# Reviewing a minibinder against a Bradyrhizobium monooxygenase family protein

A leucine on a loop of the target sits amid the site, with a tyrosine and a phenylalanine nearby. The target is an antibiotic biosynthesis monooxygenase family protein from Bradyrhizobium, and the binder is a 78-residue helical miniprotein.

Target sequence: MIARLWCGRAGAQAAPDYVKHIAETVFPSLQGMRGHRGAELLRRTVDNKVEFLAVTYWDSLDDIRQFAGSNIELAKIEPRAEELLSDYDSFARHYELVHRASDPRDGRMILPGKAGAGGVKGAS

Starting binder: QSKLSDEELERVMRLLRKVGMGDDDVEAIAAALKAGKDPAEVVREYGEEALARMDPRDRRRRREARRLLEFLVRALEQ

Modelled complex:
């Protein structure tokens, strides 16, 4: 699984509108794309601006081409994001997901390479 | 070559302007590519002059522009 990371910044006034745009338009538009596995938007405050990190998850680099085009490292910015962000990276970065820890309160995490480990019938 | 679509090329030109490359320099690069000149040579020659004309006090944007030009060279040389 591949994580695509992209960073941008908004002024404090535009930041809530950017979150709304991502949550209501951008991330929903990825649902149904072949190999898309989820998305997250992270933020932090830096010098009176809000820095966003968009993380999208895909089965392969090739699946990302549906969204980003053949040169997947080049940023793809829709017009609304261009209006709301004061600055952003020209490039996205891609990482292989090699481990994800489960939340103990969520019993449904599937770890890479560990299918069906230690099935104990009727004990849990 | 078809390794860089027309849409991707336009994206790069917009990004170069956004990071502060002058409109005349961006237009010269785009025009030379549209005229069918050797893309890697165009970017290497026009690109260095364009970088030299950018505001020297904005080192971060100048570095970003260089990364975009290096991307163009890699994408067009393949």
């Amino acid at each position: 699984m591949i994580a695509r990371l992209w960073c941008g910044r908004a002024g404090a006034q535009a930041a809530p509108d950017y979150v709304k745009h991502i949550a209501e338009t951008v991330f929903p538009s990825l649902q149904g794309m072949r190999g898309h596995r989820g998305a997250e938007l992270l933020r932090r405050t830096v010098d009176n601006k809000v820095e966003f990190l968009a993380v999208t998850y895909w089965d392969s680099l090739d699946d990302i081409r549906q969204f980003a085009g053949s040169n997947i490292e080049l940023a793809k910015i829709e017009p609304r994001a261009e209006e709301l962000l004061s600055d952003y990276d020209s490039f996205a970065r891609h990482y292989e997901l090699v481990h994800r820890a489960s939340d103990p309160r969520d019993g449904r995490m599937i770890l890479p390479g560990k299918a069906g480990a230690g099935g104990v019938k009727g004990a849990s | 070559q078809s390794k860089l679509s027309d849409e991707e090329l336009e994206r790069v030109m917009r990004l170069l302007r956004k990071v502060g490359m002058g409109d005349d320099d961006v237009e010269a690069i785009a025009a030379a590519l549209k005229a069918g000149k050797d893309p890697a040579e165009v970017v290497r020659e026009y690109g260095e002059e364009a970088l030299a004309r950018m505001d020297p006090r904005d080192r971060r944007r100048r570095r970003e522009a260089r990364r975009l030009l290096e991307f163009l060279v890699r994408a067009l040389e393949q």

Every structure and binding effect here is a model's presumably reasonable estimate, and none is measured. Each design mutates the best binder so far, called the parent.

## Design 1: V12L and Y46F

The binder's Val12, in helix 1, packs against the target's Leu74, while Tyr46 in helix 3 has no steady target contact. The predicted outcome is a loss relative to the parent. Leu12 still meets Leu74 and Phe46 stays off the interface, so the contacts do not explain the drop.

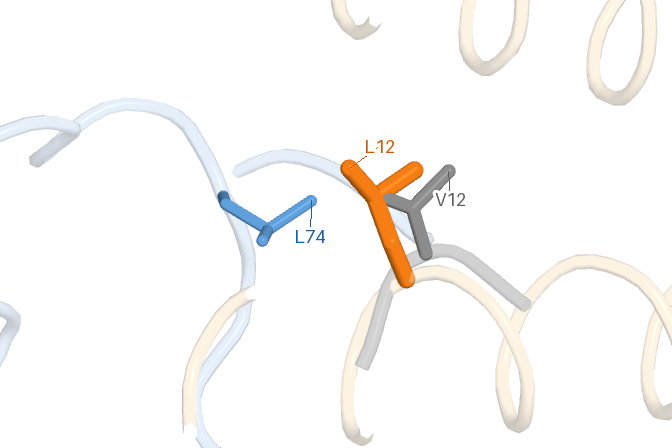
V12L beside the target's Leu74, with the old side chain gray, the new one orange and target residues blue. These views use one predicted model apiece and draw its polar contacts as dashes; the discussion ignores those that don't recur across predictions.

## Design 2: E8Y and E64K

The binder's Glu8, in helix 1, hydrogen-bonds to the target's Ser70 and Asn71, and Glu64 in helix 4 does so to target Ser90. On this prediction, the mutations would make binding much weaker. The model cannot place the binder reliably, so new contacts are unknown. A bulky ring and a reversed charge plausibly disrupt both polar anchors.

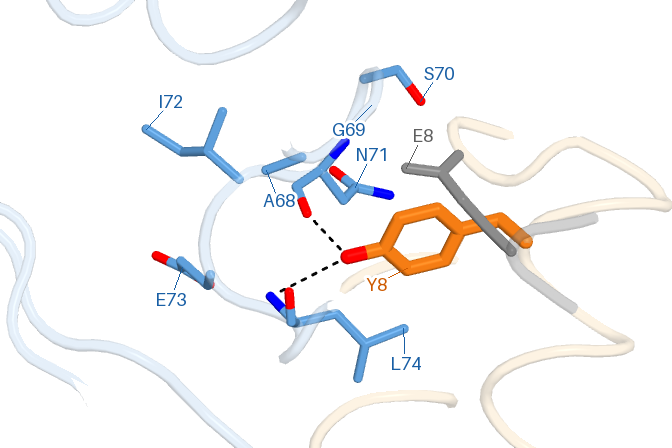
E8Y beside the target loop from Ala68 to Leu74.

## Design 3: L4S and E8N

The binder's loop residue Leu4 grazes the target's Asn71, which Glu8 grips. The mutated binder is expected to hold on more loosely than the parent. Ser4 only brushes target Ser70, and Asn8 loses the hydrogen bonds, probably being shorter and uncharged. Binder Arg11 and Leu15 also lose packing against target Lys76 and Tyr88, respectively.

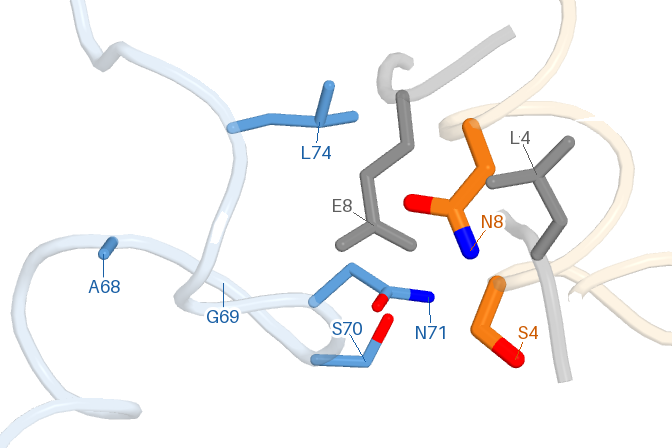
E8N and L4S near the target's Ser70, Asn71 and Leu74.

## Design 4: K3A, R11K and L68M

The binder's Lys3 makes a backbone hydrogen bond with the target's Asn71. Arg11, in helix 1, bonds to the backbone of target Ala68 and Ala75 and packs against Leu74 and Lys76. Binder Leu68, in helix 4, rests on target Ser90 and Phe91.

Predicted affinity decreases. Met68 preserves the packing, but Ala3 loses its bond and Lys11 keeps only the bond to Ala75. Lysine may lack the spread of donors that lets arginine bridge this loop.

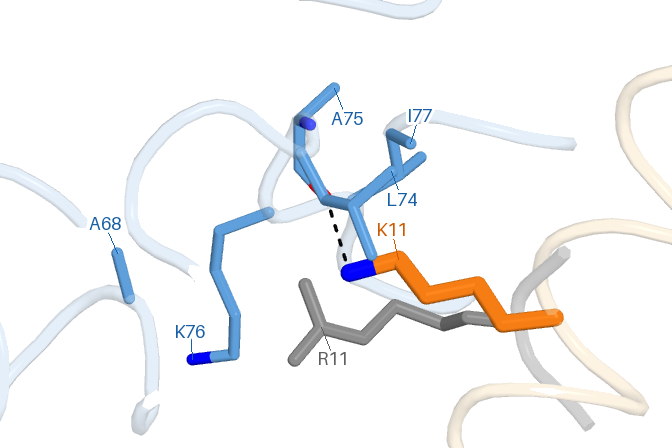
R11K near the target's Ala68, Leu74, Ala75 and Lys76.

## Design 5: K3L, E64L and R74K

In the parent, Lys3 bonds to the target's Asn71, Glu64 bonds to target Ser90, and Arg74 in helix 4 forms a salt bridge with target Glu73. The model suggests a far less potent binder. Leu3 keeps the backbone bond, but Leu64 and Lys74 have no steady contact, pointing to the lost polar links on helix 4.

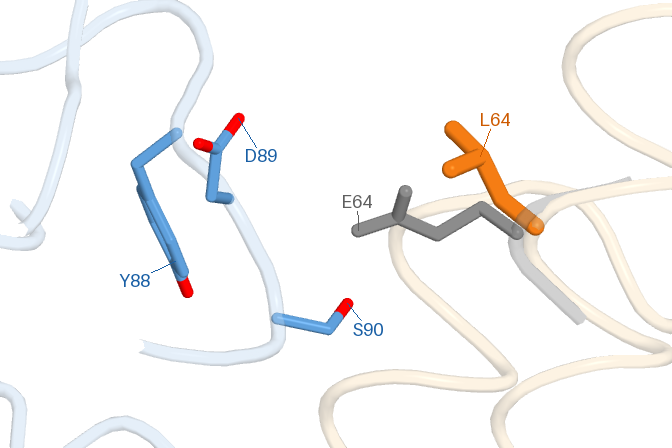
E64L near the target's Tyr88, Asp89 and Ser90.

## Design 6: G22P and Y46L

Neither Gly22, in a binder loop, nor Tyr46 steadily touches the target. The pair is predicted to benefit binding and becomes the parent. Both new residues stay off the interface, although binder Leu4 now packs against target Asn71. A stiffer loop or altered internal packing may help, but the contacts leave the cause open.

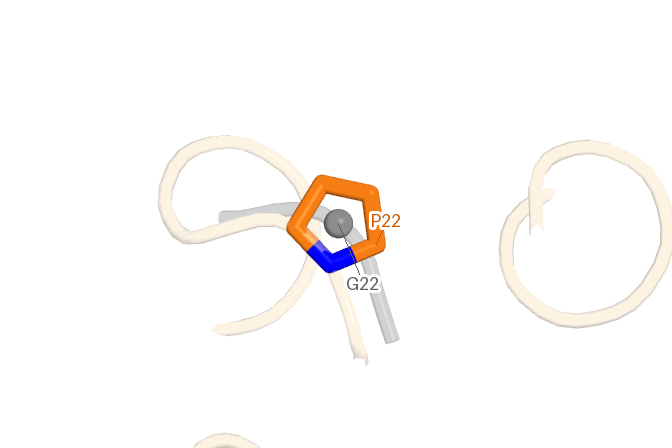
G22P, with no target residue close enough to draw.

## Design 7: L4E and R11Q

The binder's Leu4 packs against the target's Asn71, and Arg11 now bonds to the backbone of target Ala68, Leu74 and Ala75. The computed outcome is a large loss. Glu4 makes no steady contact, while Gln11 retains only Leu74 packing and the Ala75 bond. Glutamine probably cannot span the loop as arginine does.

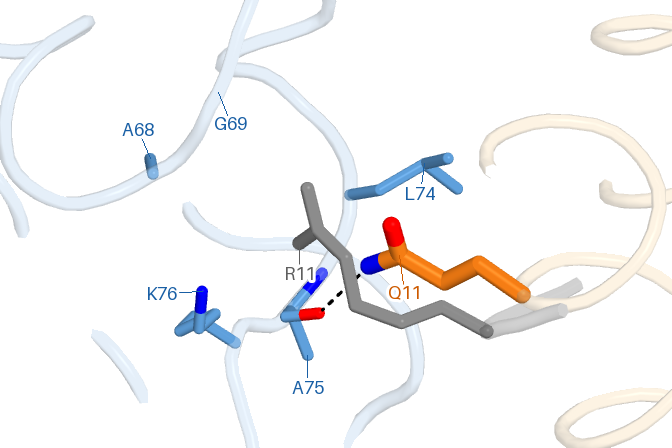
R11Q near the target's Ala68, Leu74, Ala75 and Lys76.

## Design 8: V19L and R61K

The binder's Val19, in helix 1, skims the target's Ser90, and Arg61 in helix 4 has no steady partner. On this prediction, binding would be no different, so the parent stays. Leu19 and Lys61 only brush target Ser90 and Asp87, respectively. Binder Leu4 loses its packing against target Asn71, suggesting that contact is dispensable.

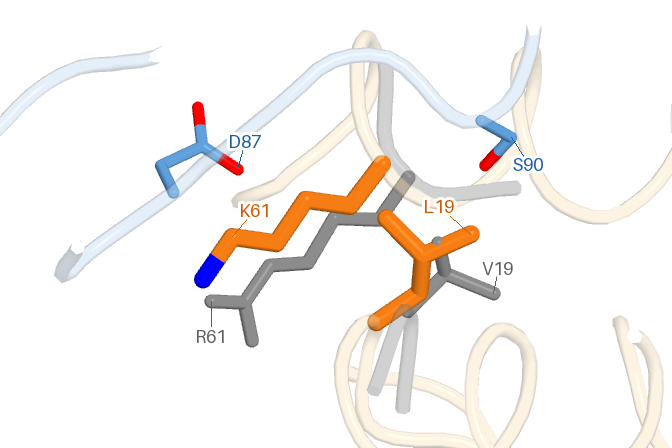
V19L and R61K near the target's Asp87 and Ser90.

## Design 9: E64D and L68M

The binder's Glu64 bonds to the side chain and backbone of the target's Ser90, and Leu68 packs against target Ser90 and Phe91. This variant is expected to hold on far more loosely than the parent. Met68 keeps that packing, but Asp64 has no steady contact. Aspartate preserves the charge yet appears too short to reach Ser90.

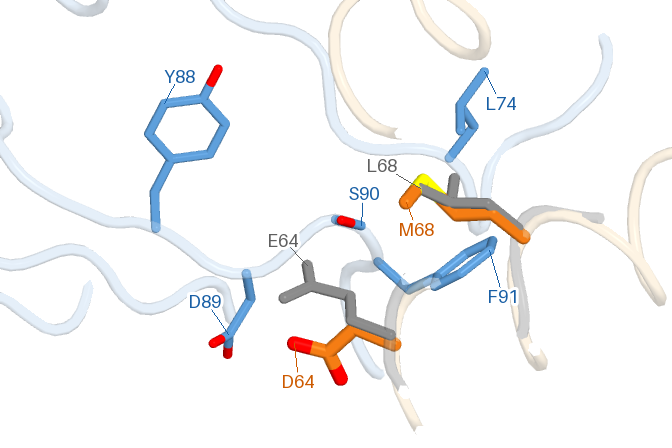
L68M and E64D near the target's Leu74, Ser90 and Phe91.

## Design 10: L15Y, R60A and R63E

The binder's Leu15, in helix 1, packs against the target's Leu74, Tyr88 and Ser90. In helix 4, Arg60 pairs with target Asp87 but lies near the like-charged target Arg9, while Arg63 has no steady contact.

Predicted affinity increases, and this design becomes the parent. Tyr15 keeps the old packing, extends it to target Ala75 and Ile77, and hydrogen-bonds to their backbone. Ala60 and Glu63 make no steady contact, and binder Arg14 gains a salt bridge with target Glu82. Tyrosine's ring and hydroxyl seem to suit this patch of greasy side chains and exposed backbone, though relieved repulsion at position 60 may also contribute.

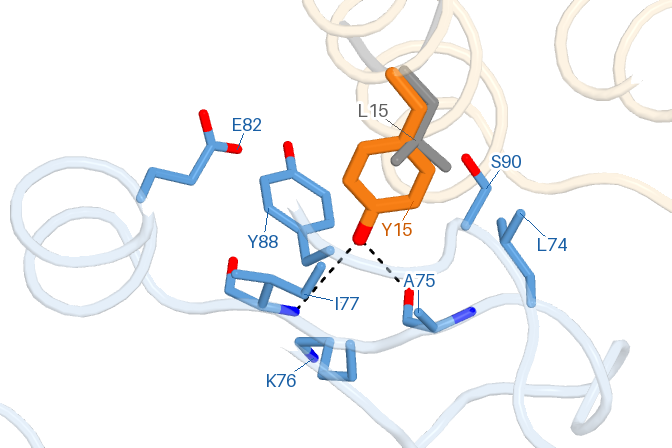
L15Y among the target's Leu74, Ala75, Ile77, Tyr88 and Ser90.

## Design 11: L4I, D6E and E27A

The binder's Leu4 now only grazes the target's Asn71, while Asp6 in helix 1 and Glu27 in helix 2 lack steady contacts. The model rates this variant about as potent as the parent, which stays. The replacements remain peripheral, and binder Arg14 stops packing against target Glu82 at no evident cost.

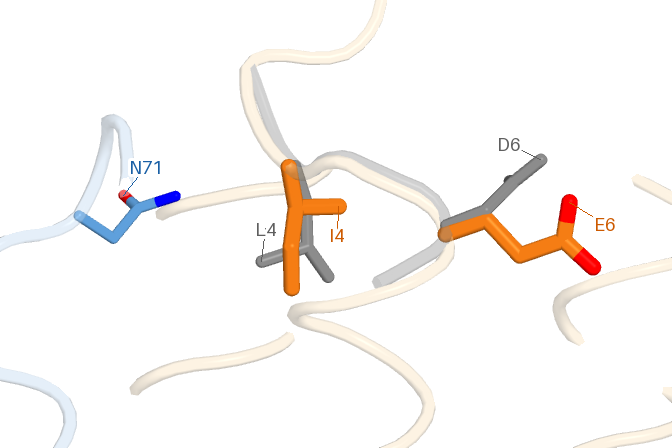
L4I and D6E near the target's Asn71.

## Design 12: E7Q, R11M and E64N

The binder's Glu7, in helix 1, brushes the target's Lys76. Arg11 bonds to the backbone of target Ala68 and Ala75, and Glu64 to target Ser90. The mutations are predicted to harm binding. Met11 packs against target Leu74 and Lys76 but cannot donate side-chain hydrogen bonds, while Gln7 and Asn64 lack steady contacts. Binder Glu8 also releases target Ser70, so several lost bonds may share the blame.

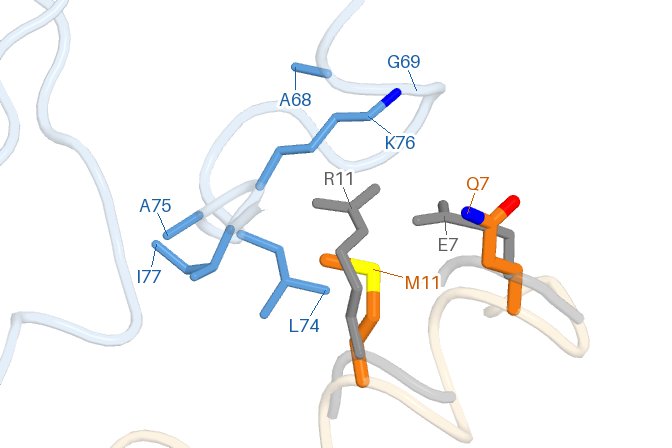
R11M and E7Q near the target's Ala68, Leu74, Ala75 and Lys76.

## Design 13: R11Q and R61Y

The binder's Arg11 bridges the target's Ala68 and Ala75, and Arg61 skims target Ser86 and Asp87. The predicted result is a loss against the parent. Tyr61 packs against and hydrogen-bonds to Asp87, but Gln11 merely brushes the loop. The new contact apparently cannot make up for the missing arginine.

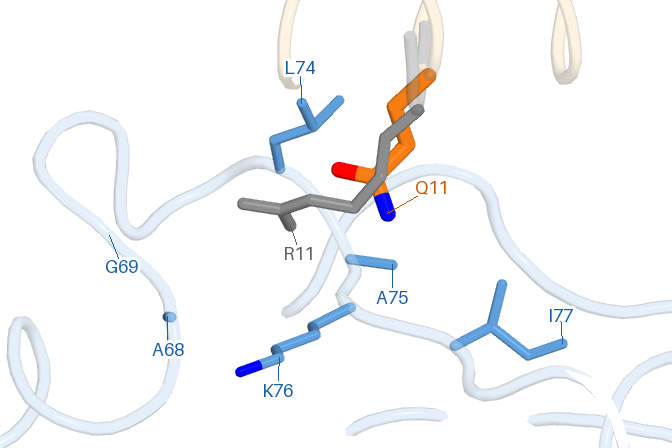
R11Q beside the target's Leu74, Ala75, Lys76 and Ile77.

## Design 14: E7T, E8D and Y15Q

The binder's Glu7 grazes the target's Lys76, Glu8 bonds to target Ser70 and Asn71, and Tyr15 reaches from target Leu74, Ala75 and Ile77 to Tyr88 and Ser90. On this prediction, the mutations would weaken binding greatly.

Thr7 has no steady contact, and Asp8 loses Ser70. Gln15 bonds to Tyr88 and Ser90 but abandons the other residues, and binder Arg11 loses its hold on target Leu74 and Ala75. The smaller side chains likely loosen helix 1 from the target loop.

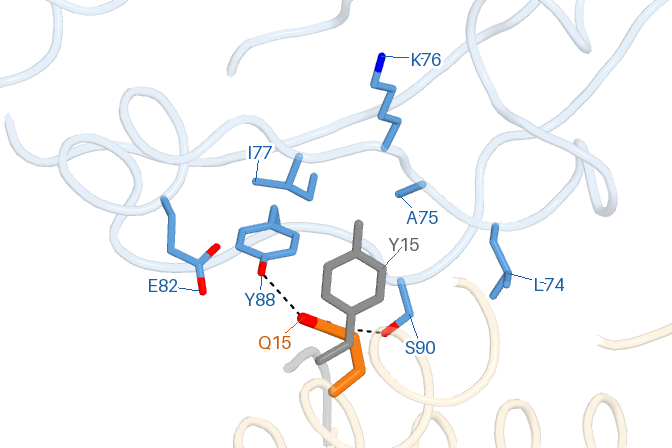
Y15Q among the target's Leu74, Ala75, Ile77, Tyr88 and Ser90.

## Design 15: L4I and D24E

The binder's Leu4 lightly touches the target's Asn71, and Asp24 in helix 2 has no steady contact. The variant is expected to hold on about as tightly as the parent, which is kept. Ile4 and Glu24 behave like their predecessors, as befits conservative changes outside the main interface.

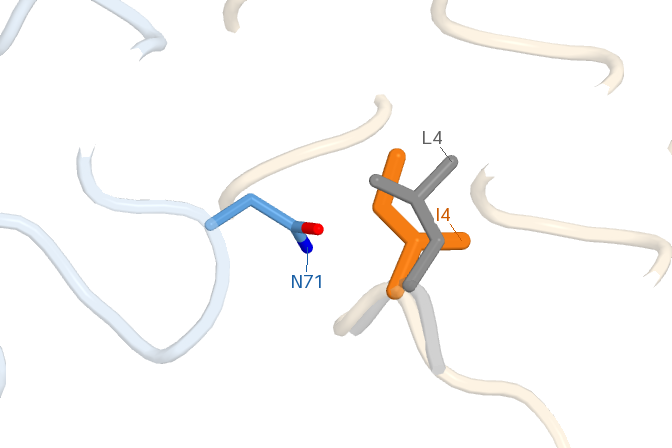
L4I beside the target's Asn71.

## Design 16: E64D, R74A and A75L

On the binder's helix 4, Glu64 bonds to the target's Ser90, Arg74 pairs with target Glu73, and Ala75 skims target Asn71. Computed affinity falls. Binder Leu75 now packs against Asn71, but Asp64 and Ala74 lose their partners. The added packing seems insufficient to replace the polar links.

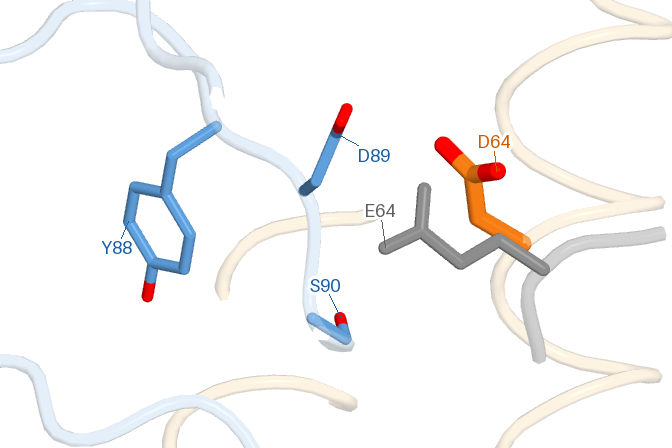
E64D near the target's Tyr88, Asp89 and Ser90.

## Design 17: D23E and D24E

The binder's Asp23 and Asp24, both in helix 2, have no steady target contact. The model suggests equal potency, and the parent stays. Both glutamates preserve the charge and remain off the interface.

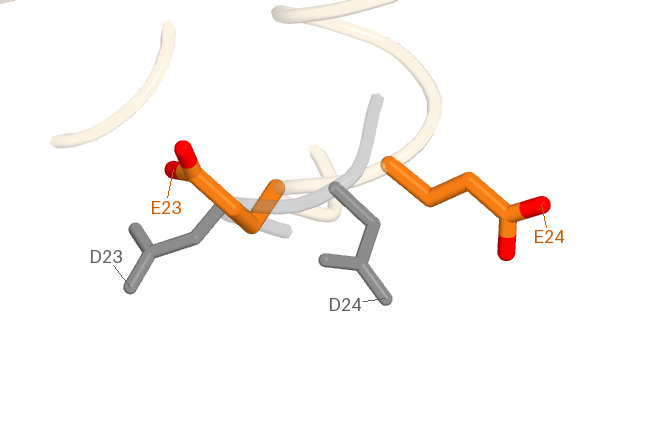
D23E and D24E, with no target residue close enough to draw.

## What the predictions favor

The best binder is design 10, carrying G22P, Y46L, L15Y, R60A and R63E. It is predicted to bind far better than the start, with a confidently modelled interface.

Final binder: QSKLSDEELERVMRYLRKVGMPDDDVEAIAAALKAGKDPAEVVRELGEEALARMDPRDRARREEARRLLEFLVRALEQ

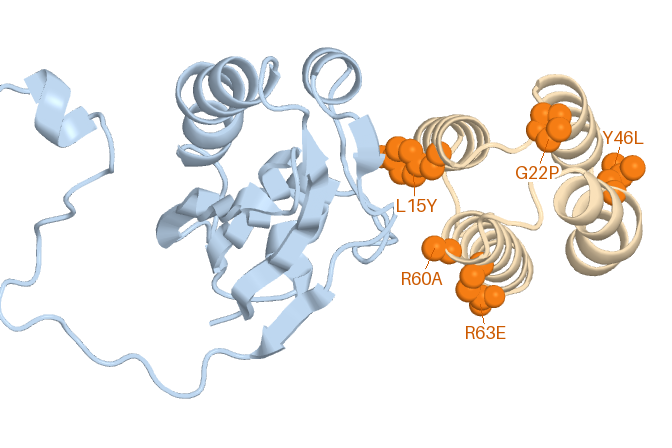
The final complex, with the target pale blue, the binder pale orange and side chains that differ from the start shown as orange spheres.

The predictions favor hydrophobic packing around the target's Leu74, Tyr88 and Phe91, supplied by binder Val12, Tyr15, Leu68 and Phe71. Tyrosine at position 15 also bonds to the backbone of target Ala75 and Ile77.

Around that core, they favor long polar side chains on the binder: Glu8 for target Ser70 and Asn71, Arg11 for the backbone of target Ala68 and Ala75, and Glu64 for target Ser90. Binder Arg14 and Arg74 add salt bridges to target Glu82 and Glu73, respectively.

Avoid shortening or replacing binder residues 8, 11 and 64. Every design that alters one is predicted to bind worse, even with charge preserved, although each carries other mutations too. Conservative changes at binder positions 4, 6, 19, 23, 24 and 61 appear tolerated but bring no predicted gain.